User: The target is an HTH HARE-type domain-containing protein from the Bacteroidota/Chlorobiota group.

Target sequence: MKDTKIQTLHPDADKINKLISLEKYEVIRSAILDILQKGPLSHTDLMEAIHQHIHGHFSGNAQWYGETVKLDLEARNVIQRSKAKPPLYSLVSIG

Starting nanobody, numbered sequentially: QVQLQESGGGLVQPGGSLRLSCAASGTISIYGTLGWYRQAPGKERELVASIRLVSDALYAESVEGRFTISRDNVKNTLYLQMNSLKPEDTAMYYCRDFSTNSWGQGTQVTVSS

Computed backbone of the complex, before any changes:
């Protein structure tokens, strides 16, 4: 059986993000959501937190996949980017 | 820190249905992601379905429309309803808690006439 792929989204409507393994997408998405439950983080801190979260459990470049999935979640309005400098990423409030 | 135990596998004819259960002991985050994987003989383990909260589910293309993942946070149990089963669905099925990277020991599903 072939690994299922997912076309990730980009928050800029005229840009195309990466096509990646559904399994890898879900591992990284789960990590981002778990990490951001604890509060907002800058891009750099989020990538480091993802790396630590998936250490030993992931085949692939943690930062590359972290960046790819972060963009997708931003485009889907699952996470949001503040206007601060540096920008902070957080879960979109439900409700 | 969490222990997972699958059940509900068995032998079924093509077109049949099964419901898998995954009972968790220990702490499971109600906001975390749970999922089902499967591994056929000679193949790599693949993600079948995942769920976050009670309604945020993703499915592999090969099972979409036929399988339904659900969770019961009161019973601390994950389910996979498998309908319209095909021989290609034959595999060992495993549940996973993504937050702790915990796996069950698996339950065998065999679809054969």

Structures and binding changes here all come from computer prediction, not lab measurement.

What are the binder replacements Ser29Asn and Asn101Trp likely to do to binding?

Advisor: Likely enhance it. In CDR3, Asn101 reaches only target His57, whereas tryptophan's broad ring also covers target Val27, His53 and Ile54. In CDR1, Asn29 adds a hydrogen bond to target Asp34. Either could help, and this design becomes the template for further replacements.

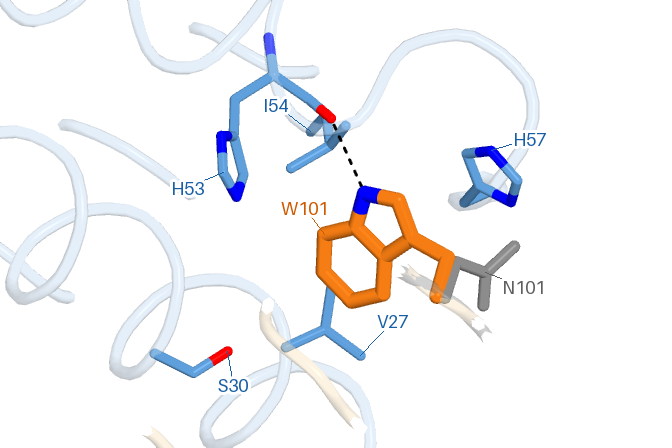
Asn101Trp, old side chain gray and new orange, with target Val27, His53, Ile54 and His57 in blue. In every panel, a dashed line is a polar contact in that particular model; the text follows the consensus of the predictions, so the two can differ.

User: Do Asn29Phe, Tyr31His and Trp101Ile reduce the binder's hold on the target?

Advisor: Yes, the predicted hold is far weaker than the template's. Phe29 loses the hydrogen bond to target Asp34, and Ile101 keeps only target His57, probably undoing the previous gains. His31, like tyrosine, just grazes target Gln37.

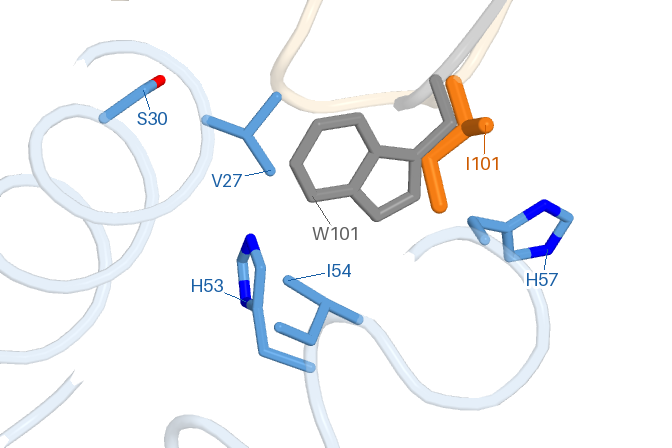
Trp101Ile beside target Val27, His53, Ile54 and His57.

User: What's the verdict on Gly32Tyr, Ser99Lys and Trp101Tyr?

Advisor: Neutral. Predicted binding is about the same, so the template stays. Tyr101 still lies against target His53, Ile54 and His57, suggesting another aromatic ring can serve here. Lys99 swaps a hydrogen bond to target Asp34 for a salt bridge, and Tyr32 finds no lasting partner.

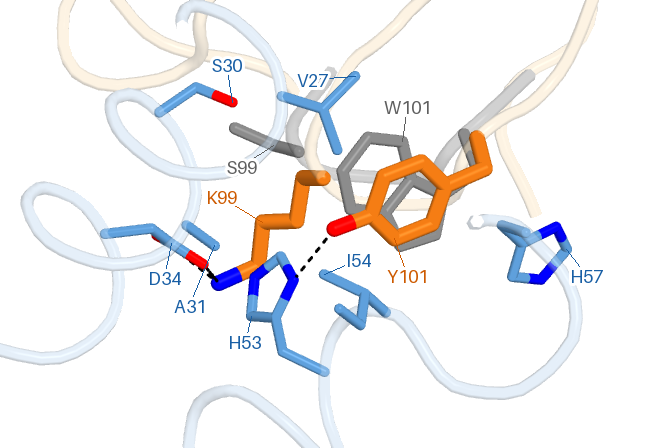
Trp101Tyr and Ser99Lys with target Asp34, His53, Ile54 and His57.

User: Do Ser50Lys, Arg52Leu and Ser99His improve binding, or are they a liability?

Advisor: They're a large predicted liability, leaving no reliable placement for the binder. In the template, Ser50 and Ser99 hydrogen-bond to target Glu26 and Asp34 respectively, and Arg52 leans on target Leu33. Lysine may be too long for the space at binder position 50, but that is an inference.

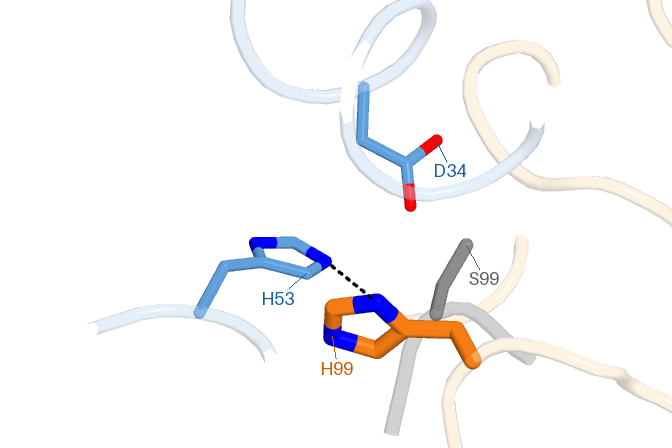
Ser99His near target Asp34 and His53.

User: Categorise Thr33Ser, Ser50Arg and Leu58Val together: affinity-enhancing, affinity-reducing or affinity-neutral.

Advisor: Strongly affinity-reducing, by prediction, and the new contacts are uncertain. The template's Thr33 and Ser50 both sit against target Glu26, while Leu58 meets target Tyr25. Arginine complements glutamate's charge, but its bulk may outweigh that attraction.

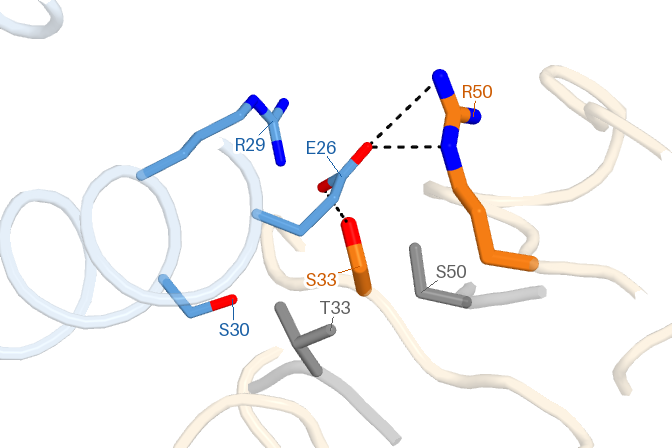
Thr33Ser and Ser50Arg with target Glu26, Arg29 and Ser30.

User: Quick question: do Leu58His and Phe98Leu make it bind better?

Advisor: No, it's predicted to bind worse. Phe98 spans target Glu26, Val27 and Ser30, but leucine keeps only the last. His58 trades target Tyr25 for a hydrogen bond to target Glu26, which binder Thr33 no longer touches. Losing the flat ring against the helix plausibly costs more than that bond returns.

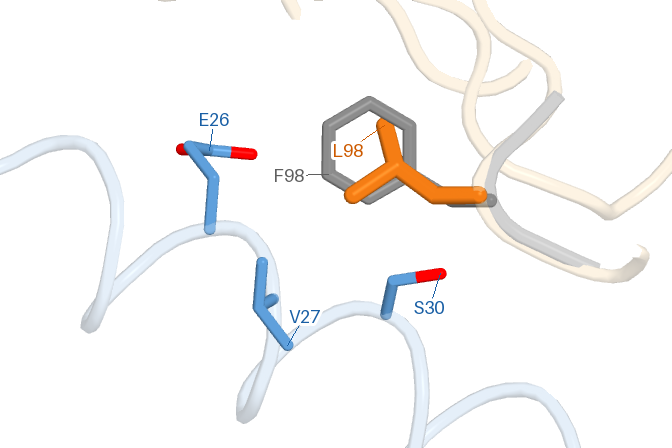
Phe98Leu beside target Glu26, Val27 and Ser30.

User: What are Thr33Ser and Ser99Leu likely to do to binding?

Advisor: Likely enhance it, making this the new template. Where threonine rests against the helix, the smaller Ser33 hydrogen-bonds to target Glu26 and Arg29 and, through its backbone, target Ser30. Leu99 gives up serine's bond to target Asp34 but nestles against target Ser30, Asp34 and His53.

The binder also shifts: its Arg52 gains a salt bridge with target Glu26, while its Asp56 loses one with target Arg29. The benefit may come from this overall refit.

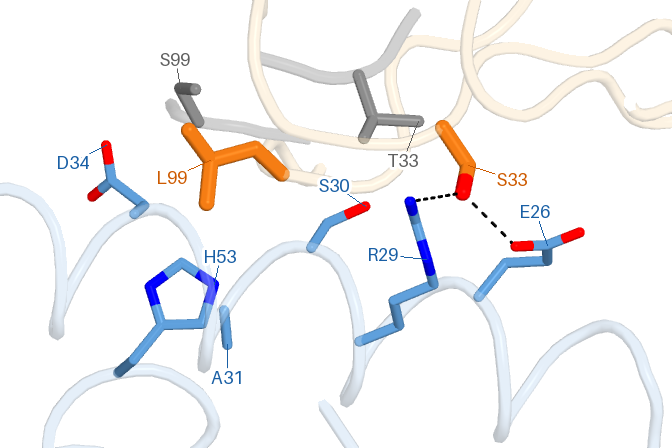
Thr33Ser and Ser99Leu with target Glu26, Arg29, Ser30, Asp34 and His53.

User: Do Ser55Asp and Leu58Arg loosen the binder's hold?

Advisor: Yes, the predicted hold drops sharply, and no dependable bound arrangement emerges. The template's Ser55 has no regular partner, and its Leu58 touches the hydrophobic target residues Ile6 and Leu22. Either new charge could be disruptive, and the contacts don't settle which.

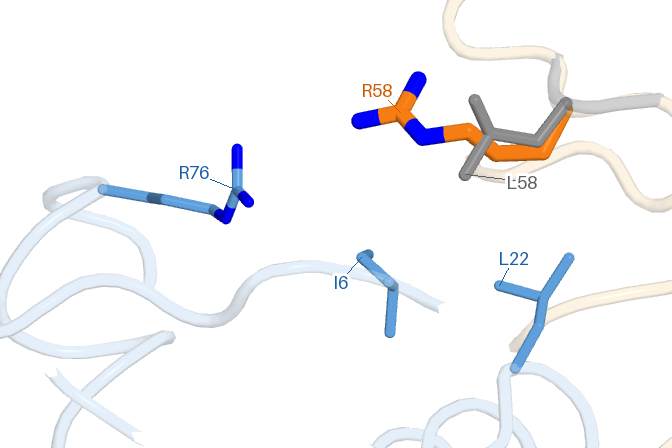
Leu58Arg near target Ile6, Leu22 and Arg76.

User: What's the verdict on Arg52Trp, Leu53Gly and Leu58Arg?

Advisor: Favourable: predicted binding improves, and this becomes the template. Trp52 gives up the salt bridge with target Glu26 but spreads over target Arg29, Leu33 and Ile94, a largely nonpolar surface that probably suits its ring. Binder Asp56 regains its salt bridge with target Arg29, though Leu99 leaves target His53. Binder position 53 has no steady contact before or after.

Arg58 keeps leucine's contacts with target Ile6 and Leu22 but sits near the like charges of target Arg29 and Arg76, so it may be merely tolerated.

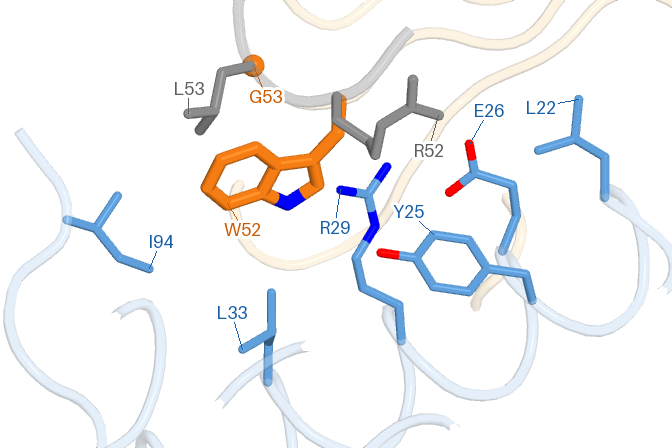
Arg52Trp and Leu53Gly with target Glu26, Arg29, Leu33 and Ile94.

User: Do Tyr31Phe, Ser33Ala and Trp101Gly improve binding, or are they a liability?

Advisor: They're a serious liability in the prediction. Gly101 abandons tryptophan's whole patch, probably the main cost. Ala33 also loses the hydrogen bond to target Glu26, and Phe31 no longer reaches target Asp34 or Ile94.

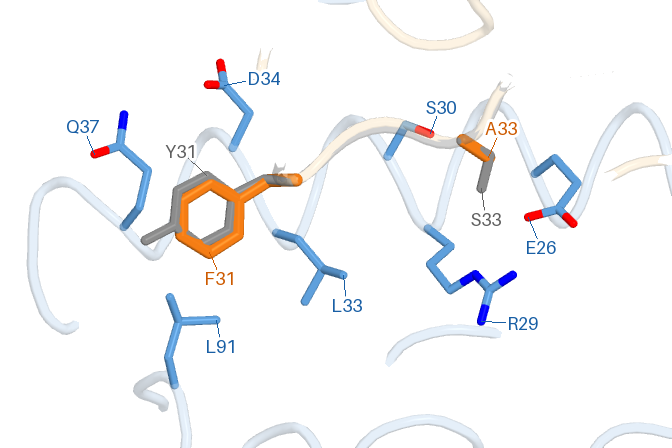
Tyr31Phe and Ser33Ala with target Glu26, Ser30, Leu33, Asp34 and Gln37.

User: Categorise Tyr59Trp with Leu99Arg: affinity-enhancing, reducing or neutral.

Advisor: Predicted to be sharply affinity-reducing. Trp59, like tyrosine, only brushes target Thr4. Arg99 touches target Asp34 without forming a salt bridge and loses leucine's contact with target Ser30. Binder Tyr31 and Trp101 part from target Asp34 and His53 respectively, so the long arginine may be unsettling its neighbours.

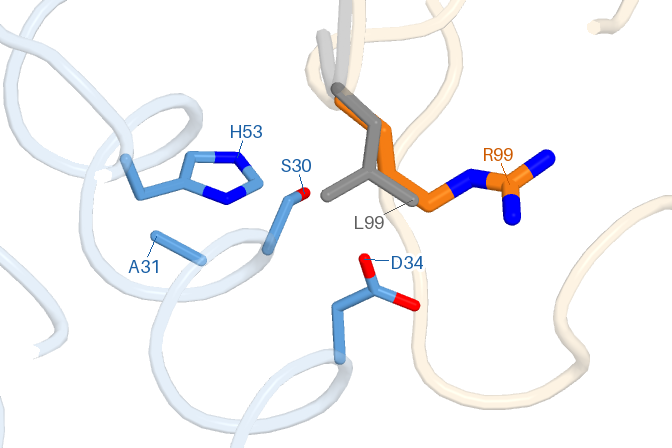
Leu99Arg beside target Ser30, Asp34 and His53.

User: Do Tyr31His and Phe98Gly make it bind better?

Advisor: No, it's expected to bind far worse, with no trustworthy model of the complex. The template's Tyr31 contacts target Leu33, Asp34, Gln37, Leu91 and Ile94, and its Phe98 covers target Glu23, Glu26 and Val27. Histidine is smaller and more polar, and glycine removes a ring entirely, so both patches probably suffer.

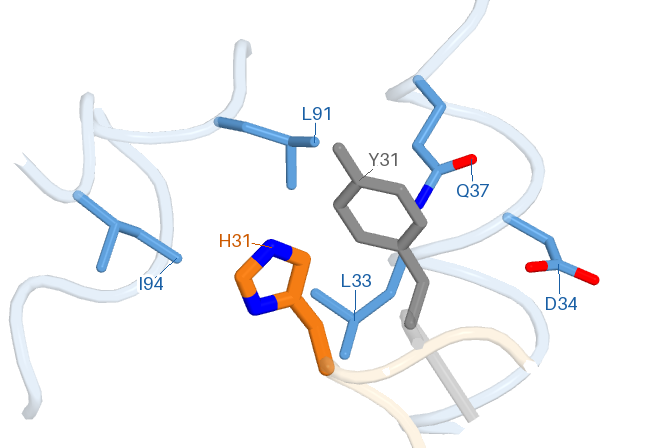
Tyr31His with target Leu33, Asp34, Gln37, Leu91 and Ile94.

User: What are Tyr31Thr and Trp101Leu likely to do to binding?

Advisor: Likely diminish it greatly. Thr31 keeps only target Leu33 and Gln37, and Leu101 only target Val27 and His57. Both lack the reach of the rings they replace, which suggests that size and shape matter alongside hydrophobicity.

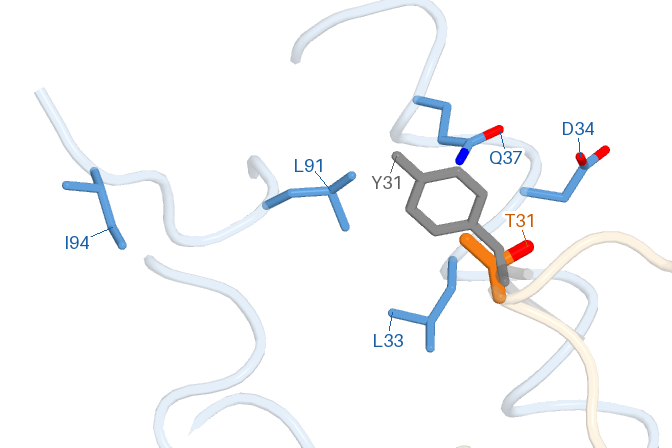
Tyr31Thr with target Leu33, Gln37, Leu91 and Ile94.

User: Do Gly32Leu, Ser50Ile and Phe98Tyr reduce the hold?

Advisor: Yes, the computed hold is much reduced, and the binder's position becomes uncertain. Each adds bulk near the same helix: Gly32 skims target Ser30, Ser50 hydrogen-bonds to target Glu26, and Phe98 lies against that glutamate too. Crowding is plausible, and isoleucine has no hydroxyl to keep the bond.

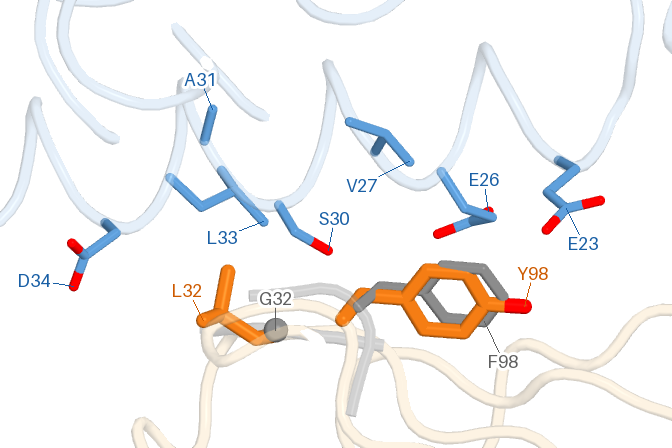
Phe98Tyr and Gly32Leu with target Glu23, Glu26, Val27 and Ser30.

User: What's the verdict on Tyr31Phe and Gly32Ser?

Advisor: Neutral. Modelled binding is about unchanged, and the template stays. Phe31 retains target Leu33, Gln37 and Leu91 while losing target Asp34 and Ile94, so tyrosine's hydroxyl looks dispensable. Ser32, like glycine, scarcely meets target Ser30.

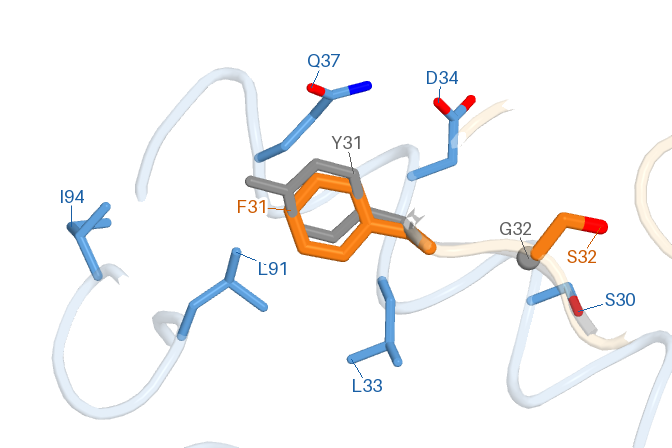
Tyr31Phe and Gly32Ser with target Ser30, Leu33, Gln37 and Leu91.

User: Are Ser33Thr, Trp52Phe and Trp101Asn an improvement or a liability?

Advisor: A large predicted liability, with a complex too uncertain to read contacts from. Binder positions 33 and 101 revert to their starting residues, risking serine's bond to target Glu26 and tryptophan's spread around target Ile54. Phe52 also offers less surface to target Leu33 and Ile94.

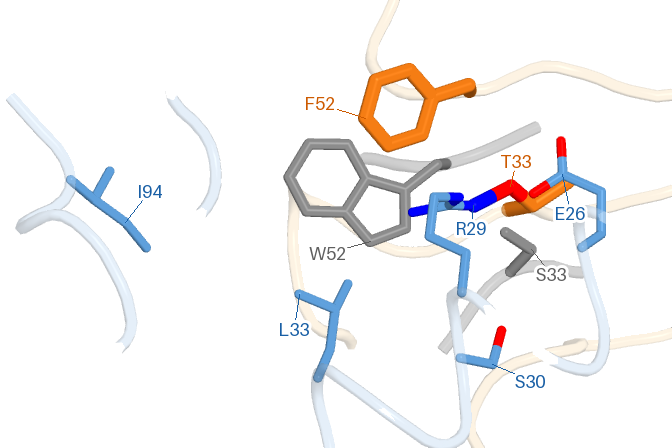
Ser33Thr and Trp52Phe with target Glu26, Arg29, Leu33 and Ile94.

User: Categorise Tyr31Trp, Trp52Phe and Leu99Asn by their effect on affinity.

Advisor: Strongly affinity-reducing, as modelled. Despite its size, Trp31 keeps only target Leu33 and Gln37, and Phe52 loses target Ile94. Asn99 leaves target Asp34 and hydrogen-bonds to target His53, which binder Trp101 no longer touches. The new polar contact apparently can't repay the lost packing.

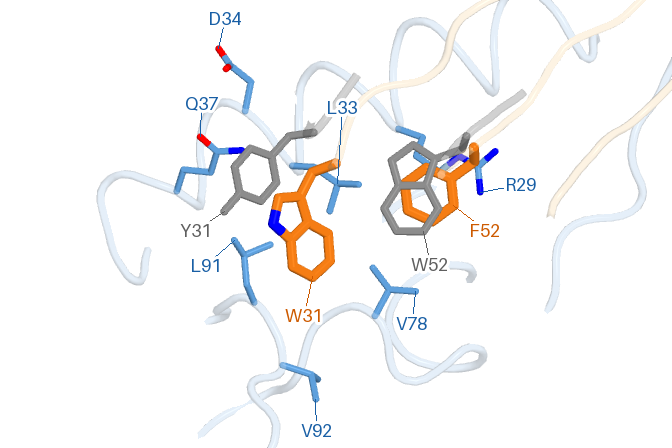
Tyr31Trp and Trp52Phe with target Arg29, Leu33, Gln37 and Leu91.

User: Which design is best overall?

Advisor: The template carrying Ser29Asn, Thr33Ser, Arg52Trp, Leu53Gly, Leu58Arg, Ser99Leu and Asn101Trp. It is predicted to bind far better than the start, with a confidently modelled interface.

Final sequence: QVQLQESGGGLVQPGGSLRLSCAASGTINIYGSLGWYRQAPGKERELVASIWGVSDARYAESVEGRFTISRDNVKNTLYLQMNSLKPEDTAMYYCRDFLTWSWGQGTQVTVSS

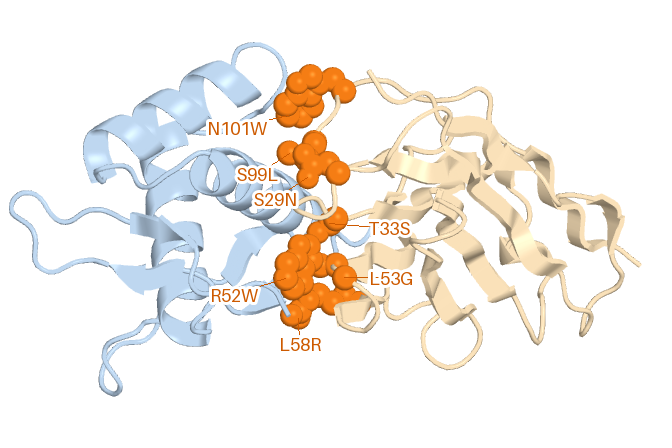
The final complex, target pale blue and binder pale orange, with side chains that differ from the start as orange spheres.

User: What does this target want from a binder?

Advisor: The replacements come in groups, so single-position preferences are inferences. The predictions favour aromatic coverage: binder Trp101, or perhaps tyrosine, around target His53, Ile54 and His57; Trp52 over target Leu33 and Ile94; Phe98 against target Glu26 and Val27; and tyrosine or phenylalanine at binder position 31, by target Leu33 and Leu91. Leucine suits binder position 99, beside target Ser30 and Asp34.

They also favour small hydrogen-bonding side chains facing the acidic helix, with binder Ser33 and Ser50 at target Glu26 and binder Asn29 at target Asp34. The best design keeps binder Tyr37 and Arg96 paired with target Glu23, and binder Asp56 with target Arg29, though no replacement tests these.

The predictions argue against bulk at binder position 50, nonaromatic residues at 101, replacing Phe98, and assuming that a positive side chain helps just because an acidic one is nearby.